Scientist: How does a binder cover exposed methionine and phenylalanine side chains while also satisfying the histidines and acidic groups beside them? That is the problem at this site on the PTS system glucose-specific EIICBA component from Peptostreptococcaceae.

The target sequence, possibly a single domain, is: MSFFKNLFKGNKEQEVKKEQIVPLTNGELVNISQVPDEVFSSKMMGDGFAMKTTDGMIVSPVEGTIVTVFPTKHAVTINSVDGREVLIHLGVDTVNLKGEGFEIFVEENQKVNVGDKLVKMDVEFIEKNAKSSMPIVVFTNLSEGESVKLVEGTAKAGELNKIEIVK

The starting minibinder, 87 residues long, is: NKIFEKIAEELDEYLEKIEKAKEVVSDKDLNSGISLSRLAEFVYIFKLIVLKGDEDVKIAIKKFERLIKLTERVLKKAEEVLKKKNQ

Colleague: The binder meets the site mainly through its second and third helices. All the structures, and every verdict on whether binding strengthens, weakens or holds, are computed rather than measured. Each step makes one substitution in the parent, the best design so far.

Scientist: What happens with glutamate 41 to aspartate, in the binder's second helix?

Colleague: Glu41 hydrogen-bonds to the target's His74 and His89 and rests against Val95. The substitution is expected to hurt badly, and the binder can no longer be placed reliably. In this parent, the shorter side chain may struggle to reach the histidines.

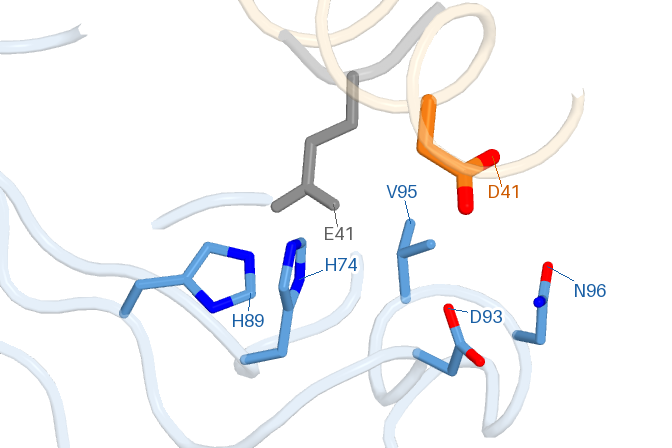
Glutamate 41 to aspartate near target His74, His89 and Val95, with the old side chain gray, the new one orange and target residues blue. Throughout, dashed lines are the polar contacts of just the one model drawn; the description keeps to bonds found in a majority of the models.

Scientist: And lysine 63 to valine, in the third helix?

Colleague: Lys63 donates a hydrogen bond to the backbone of target Thr140. Valine comes out far behind in the prediction, with no dependable binding geometry. Its side chain cannot hydrogen-bond and suits a helix less well, either of which could matter.

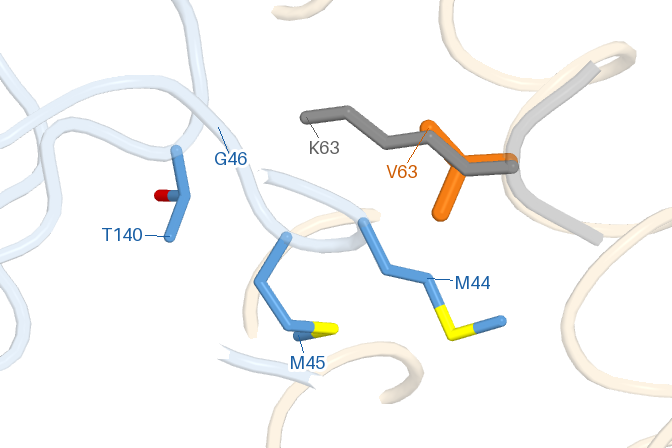
Lysine 63 to valine, with target Met44, Met45 and Thr140.

Scientist: What about isoleucine 49 to arginine?

Colleague: Ile49, on the second helix, lies against target Thr140. Arginine scores far below the parent and leaves the binder's placement uncertain. A long, charged side chain probably fits poorly where a compact hydrocarbon sits.

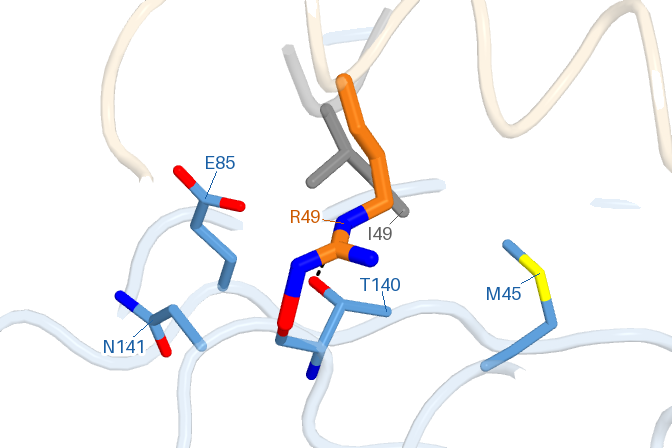
Isoleucine 49 to arginine, with target Met45, Glu85 and Thr140.

Scientist: How does lysine 63 to asparagine fare, given lysine's bond to target Thr140?

Colleague: It comes out ahead in the prediction and becomes the parent. Asn63 instead hydrogen-bonds to the backbone of target Met44 and packs against that residue. Target Met45 loses contact with binder Ile45 but gains Phe42 and Phe46. The short amide may let the helices settle around the methionines while keeping a polar anchor.

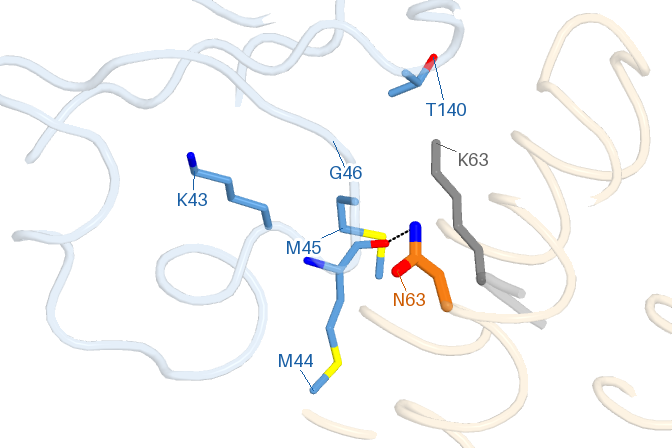
Lysine 63 to asparagine, with target Met44, Met45 and Thr140.

Scientist: From there, what does asparagine 63 to phenylalanine do?

Colleague: It replaces the amide holding target Met44, and is expected to hurt greatly. No reliable complex emerges. As with valine, the likely trouble is a side chain that offers the target's backbone no hydrogen bond, and the ring's bulk may add to it.

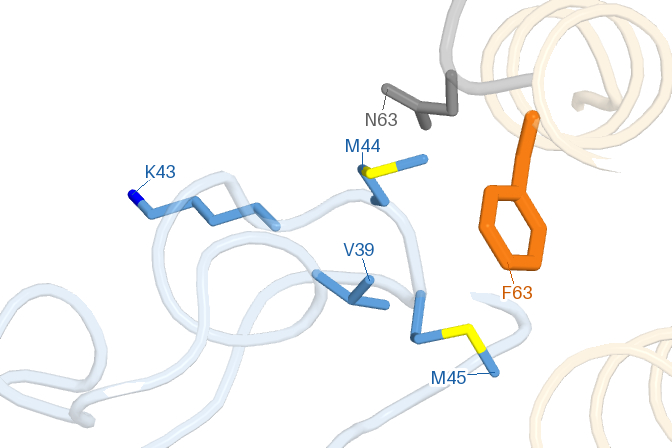
Asparagine 63 to phenylalanine, with target Lys43, Met44 and Met45.

Scientist: And isoleucine 45 to glutamate, on the second helix?

Colleague: Ile45 leans on the ring of target Phe70. Glutamate scores far below the parent, without a trustworthy bound arrangement. Burying a carboxylate against a hydrophobic surface would strip away its water with little compensation.

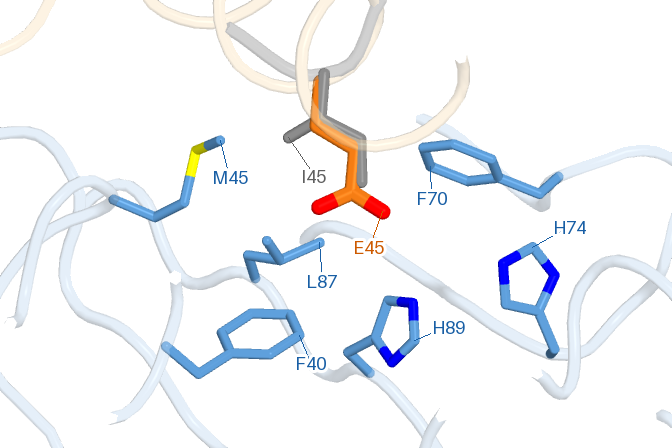
Isoleucine 45 to glutamate, overlaid on the parent's pose, with target Met45, Phe70 and Leu87.

Scientist: What does glutamate 41 to aspartate do now that the binder carries Asn63?

Colleague: Glu41 still engages target His74, His89 and Val95. Aspartate comes out behind in the prediction. It keeps both histidine hydrogen bonds but stops packing against His89, and binder Asn63 loses its backbone bond. Reaching the histidines with a shorter arm may pull the interface out of position elsewhere.

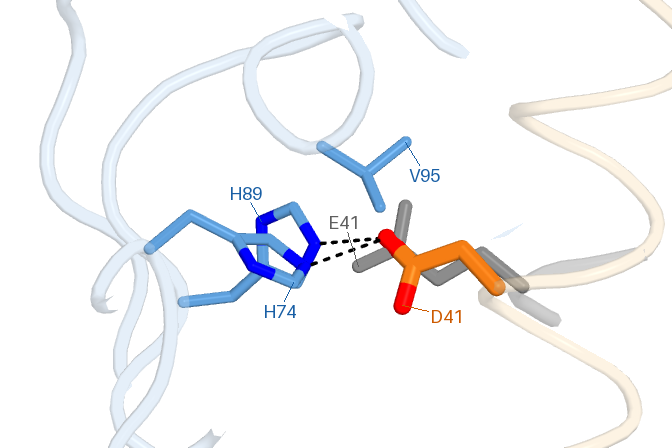
Glutamate 41 to aspartate, with target His74, His89 and Val95.

Scientist: How about arginine 66 to lysine, in the third helix?

Colleague: Arg66 hydrogen-bonds to both the side chain and backbone of target Ser42 and lies along Met44. Lysine is expected to hurt a great deal. It keeps the Met44 contact but loses the serine bonds, while binder Asn63 lets go of Met44. Positive charge alone apparently cannot replace arginine's spread of hydrogen-bond donors.

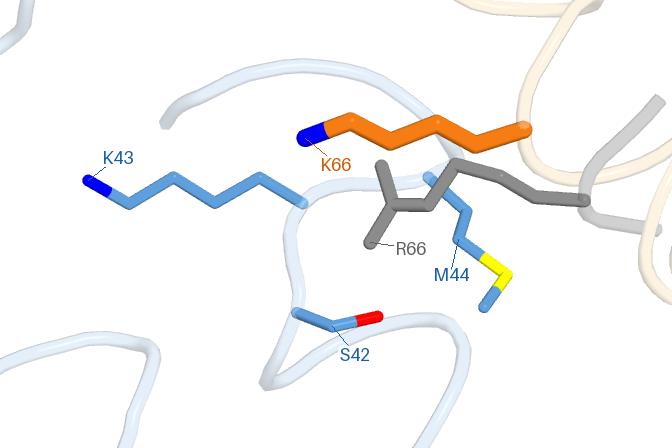
Arginine 66 to lysine, with target Ser42, Lys43 and Met44.

Scientist: And isoleucine 45 to serine, at the contact with target Phe70?

Colleague: Serine falls far behind in the prediction, and where the binder sits becomes unclear. Since a neutral polar residue fares poorly as well as a charged one, lost hydrophobic packing is a plausible common cause.

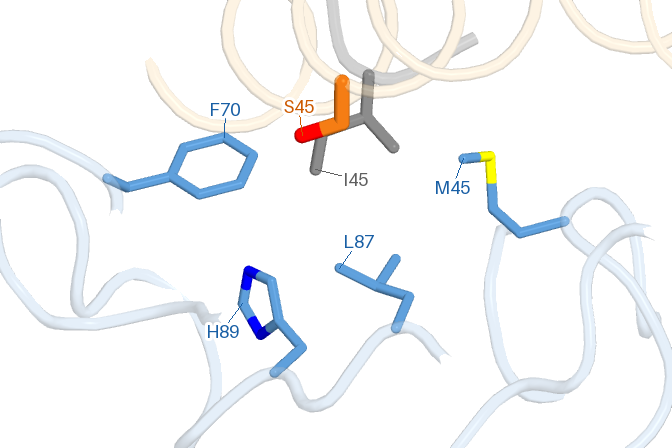
Isoleucine 45 to serine, with target Met45, Phe70 and Leu87.

Scientist: What about glutamate 55 to tyrosine, in the loop between these helices?

Colleague: Glu55 only grazes target Thr140 and Asn141. Tyrosine scores about level with the parent and is not kept. It just brushes target Met44 and Thr140, so despite some added packing elsewhere, this position seems too peripheral to matter much.

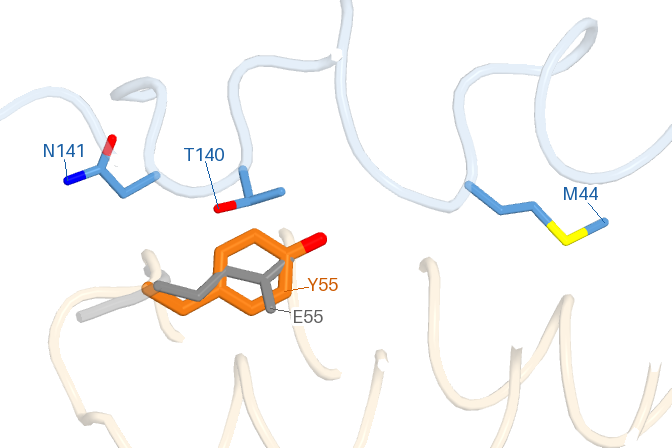
Glutamate 55 to tyrosine, with target Met44, Thr140 and Asn141.

Scientist: What follows from glutamate 41 to tyrosine?

Colleague: Glu41 bridges target His74 and His89. Tyrosine scores far below the parent, and the prediction finds no convincing way to seat it. A bulky phenol probably cannot reproduce the carboxylate's bonds to both histidines.

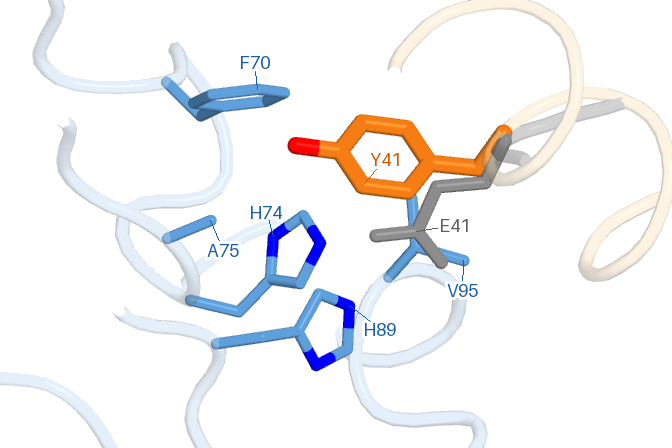
Glutamate 41 to tyrosine, overlaid on the parent's pose, with target Phe70, His74 and His89.

Scientist: And aspartate 54 to asparagine, in the binder's loop?

Colleague: Asp54 touches target Glu85, bringing negative charges together. Asparagine is expected to help, and joins Asn63 in the parent. It makes no consistent target contact in this model, so the gain most likely comes from removing repulsion while keeping nearly the same shape.

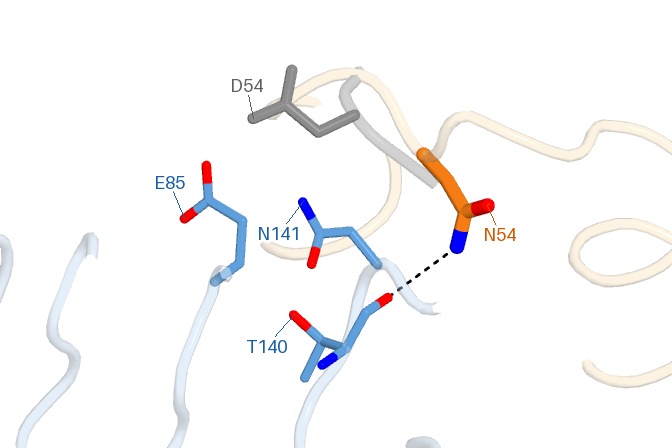
Aspartate 54 to asparagine, with target Glu85, Thr140 and Asn141.

Scientist: How does phenylalanine 42 to histidine fare, on the second helix?

Colleague: Phe42 nestles among target Asp37, Val39, Phe40 and Met45. Histidine comes out far ahead in the prediction and is carried forward. It keeps all those contacts and adds a hydrogen bond to Asp37. A ring with a polar nitrogen seems well matched to a hydrophobic patch with an acidic edge.

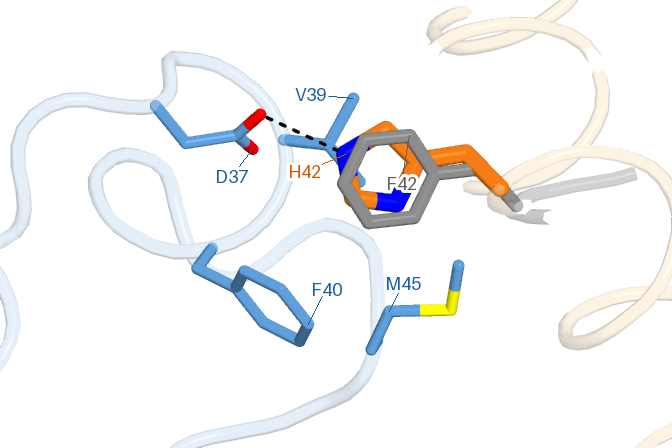
Phenylalanine 42 to histidine, with target Asp37, Val39, Phe40 and Met45.

Scientist: What about arginine 38 to aspartate, one helical turn away?

Colleague: Arg38 forms salt bridges with target Asp37 and Asp93, touches Val92 and sits near the positive Lys131. The charge reversal comes out roughly even in the prediction, so arginine stays. Asp38 lies close to both target aspartates, but packs against Asp93 and hydrogen-bonds to its backbone. That bond and relief from Lys131 may compensate, though the contacts do not fully explain the tie.

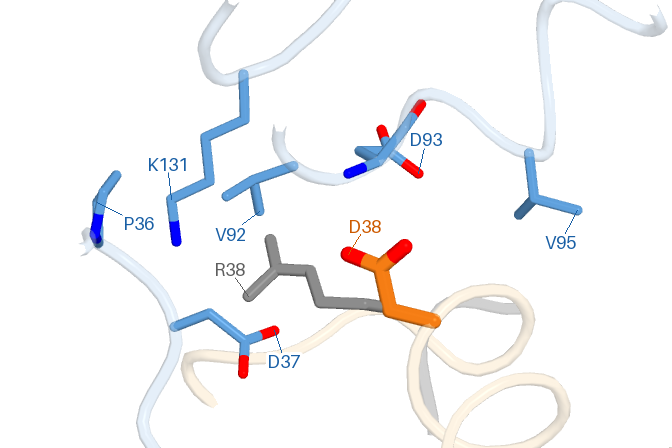
Arginine 38 to aspartate, with target Asp37, Asp93 and Lys131.

Scientist: With His42 and Asn54 in the binder, what does glutamate 41 to aspartate do?

Colleague: Glu41 has the same target partners, His74, His89 and Val95. Here aspartate scores about the same as the parent, which keeps glutamate. Asp41 again holds both hydrogen bonds without packing against His89. Binder Tyr44 and Ile45 gain contacts with target Phe70 and Leu87 respectively, while binder Arg38 loses its bridge to Asp37. The cost of shortening seems to depend on the surrounding interface, which may now be better able to absorb it.

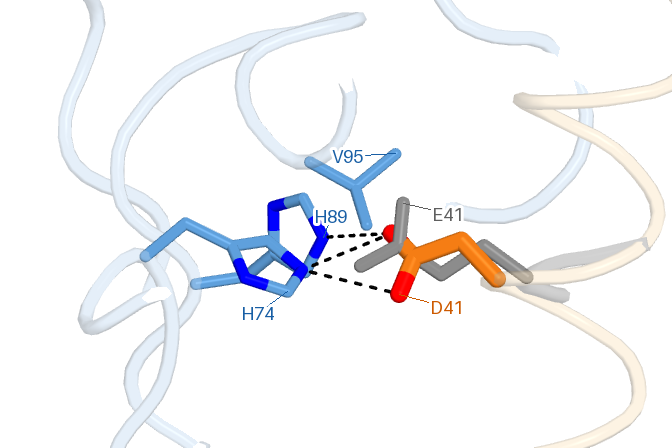
Glutamate 41 to aspartate, beside target His74, His89 and Val95.

Scientist: And arginine 66 to phenylalanine, where arginine holds target Ser42 and Met44?

Colleague: That is expected to hurt severely. The ring touches target Glu38 and Met44 but cannot bond to Ser42. Some packing appears elsewhere, but binder Arg38 loses its bridge to target Asp37, and binder Leu48 leaves Phe70. Together with lysine, this suggests that the serine bonds are what make arginine valuable.

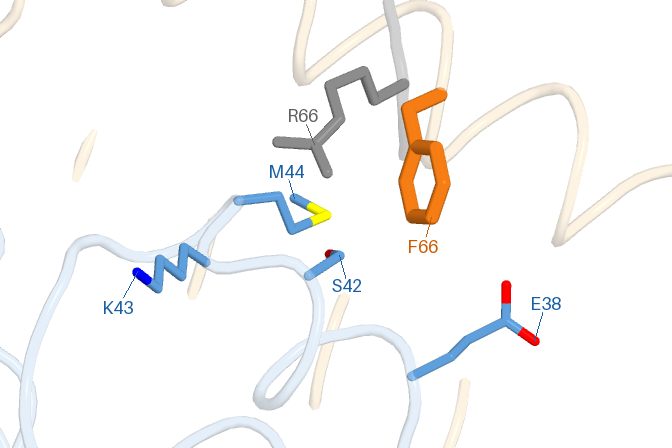
Arginine 66 to phenylalanine, with target Glu38, Ser42 and Met44.

Scientist: What about isoleucine 49 to phenylalanine?

Colleague: Ile49 still rests on target Thr140. Phenylalanine scores below the parent. It reaches target Thr68, Phe70 and Thr77, and its backbone bonds to Thr140. However, binder Leu48 loses Phe70, binder Ser37 and Asn54 lose hydrogen bonds present in this parent, and binder Asp56 approaches the like-charged target Glu144. The larger ring probably gains its contacts at its neighbours' expense.

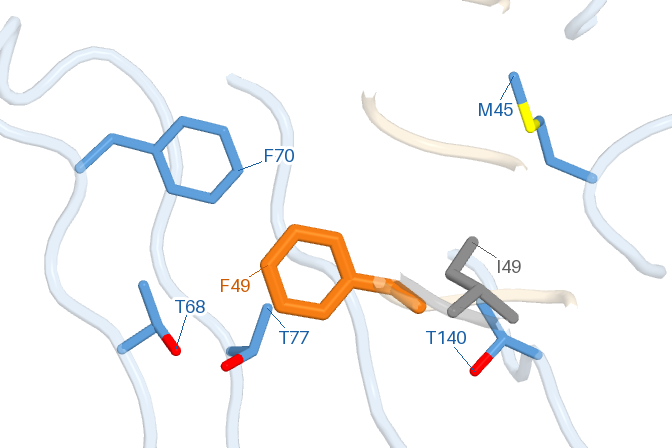
Isoleucine 49 to phenylalanine, with target Thr68, Phe70, Thr77 and Thr140.

Scientist: Which design is best overall?

Colleague: The one combining lysine 63 to asparagine, aspartate 54 to asparagine and phenylalanine 42 to histidine. It scores far above the start, with a confidently predicted interface.

Its sequence is: NKIFEKIAEELDEYLEKIEKAKEVVSDKDLNSGISLSRLAEHVYIFKLIVLKGNEDVKIAIKNFERLIKLTERVLKKAEEVLKKKNQ

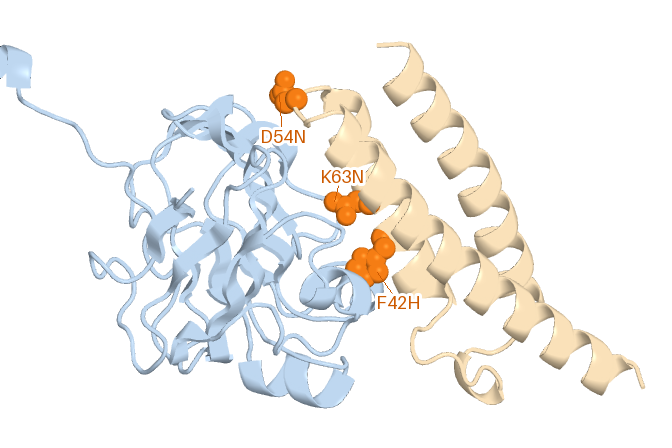
The whole final complex, with the target pale blue, the binder pale orange and side chains that differ from the start as orange spheres.

Scientist: So what does this target want from a binder?

Colleague: The predictions favor hydrophobic packing flanked by well-placed hydrogen bonds. On the binder's second helix, that means histidine at 42, packing and bonding to target Asp37, and a carboxylate at 41 for target His74 and His89. Glutamate is the safer choice there, since aspartate keeps pace in only one parent. Isoleucine suits both 45, against target Met45 and Phe70, and 49, against Thr140.

On the third helix, they favor asparagine at 63 for the backbone of target Met44, and arginine at 66 for Ser42. In the loop, a neutral amide at 54 suits target Glu85 and hydrogen-bonds to it in the final model. Positions 38 and 55 each tolerate the one alternative tried.

The predictions argue against glutamate or serine at 45, bulkier residues at 41 or 49, hydrophobic residues at 63, an acid at 54, and losing the serine bonds at 66. Added contacts alone are not expected to help when they displace interactions nearby.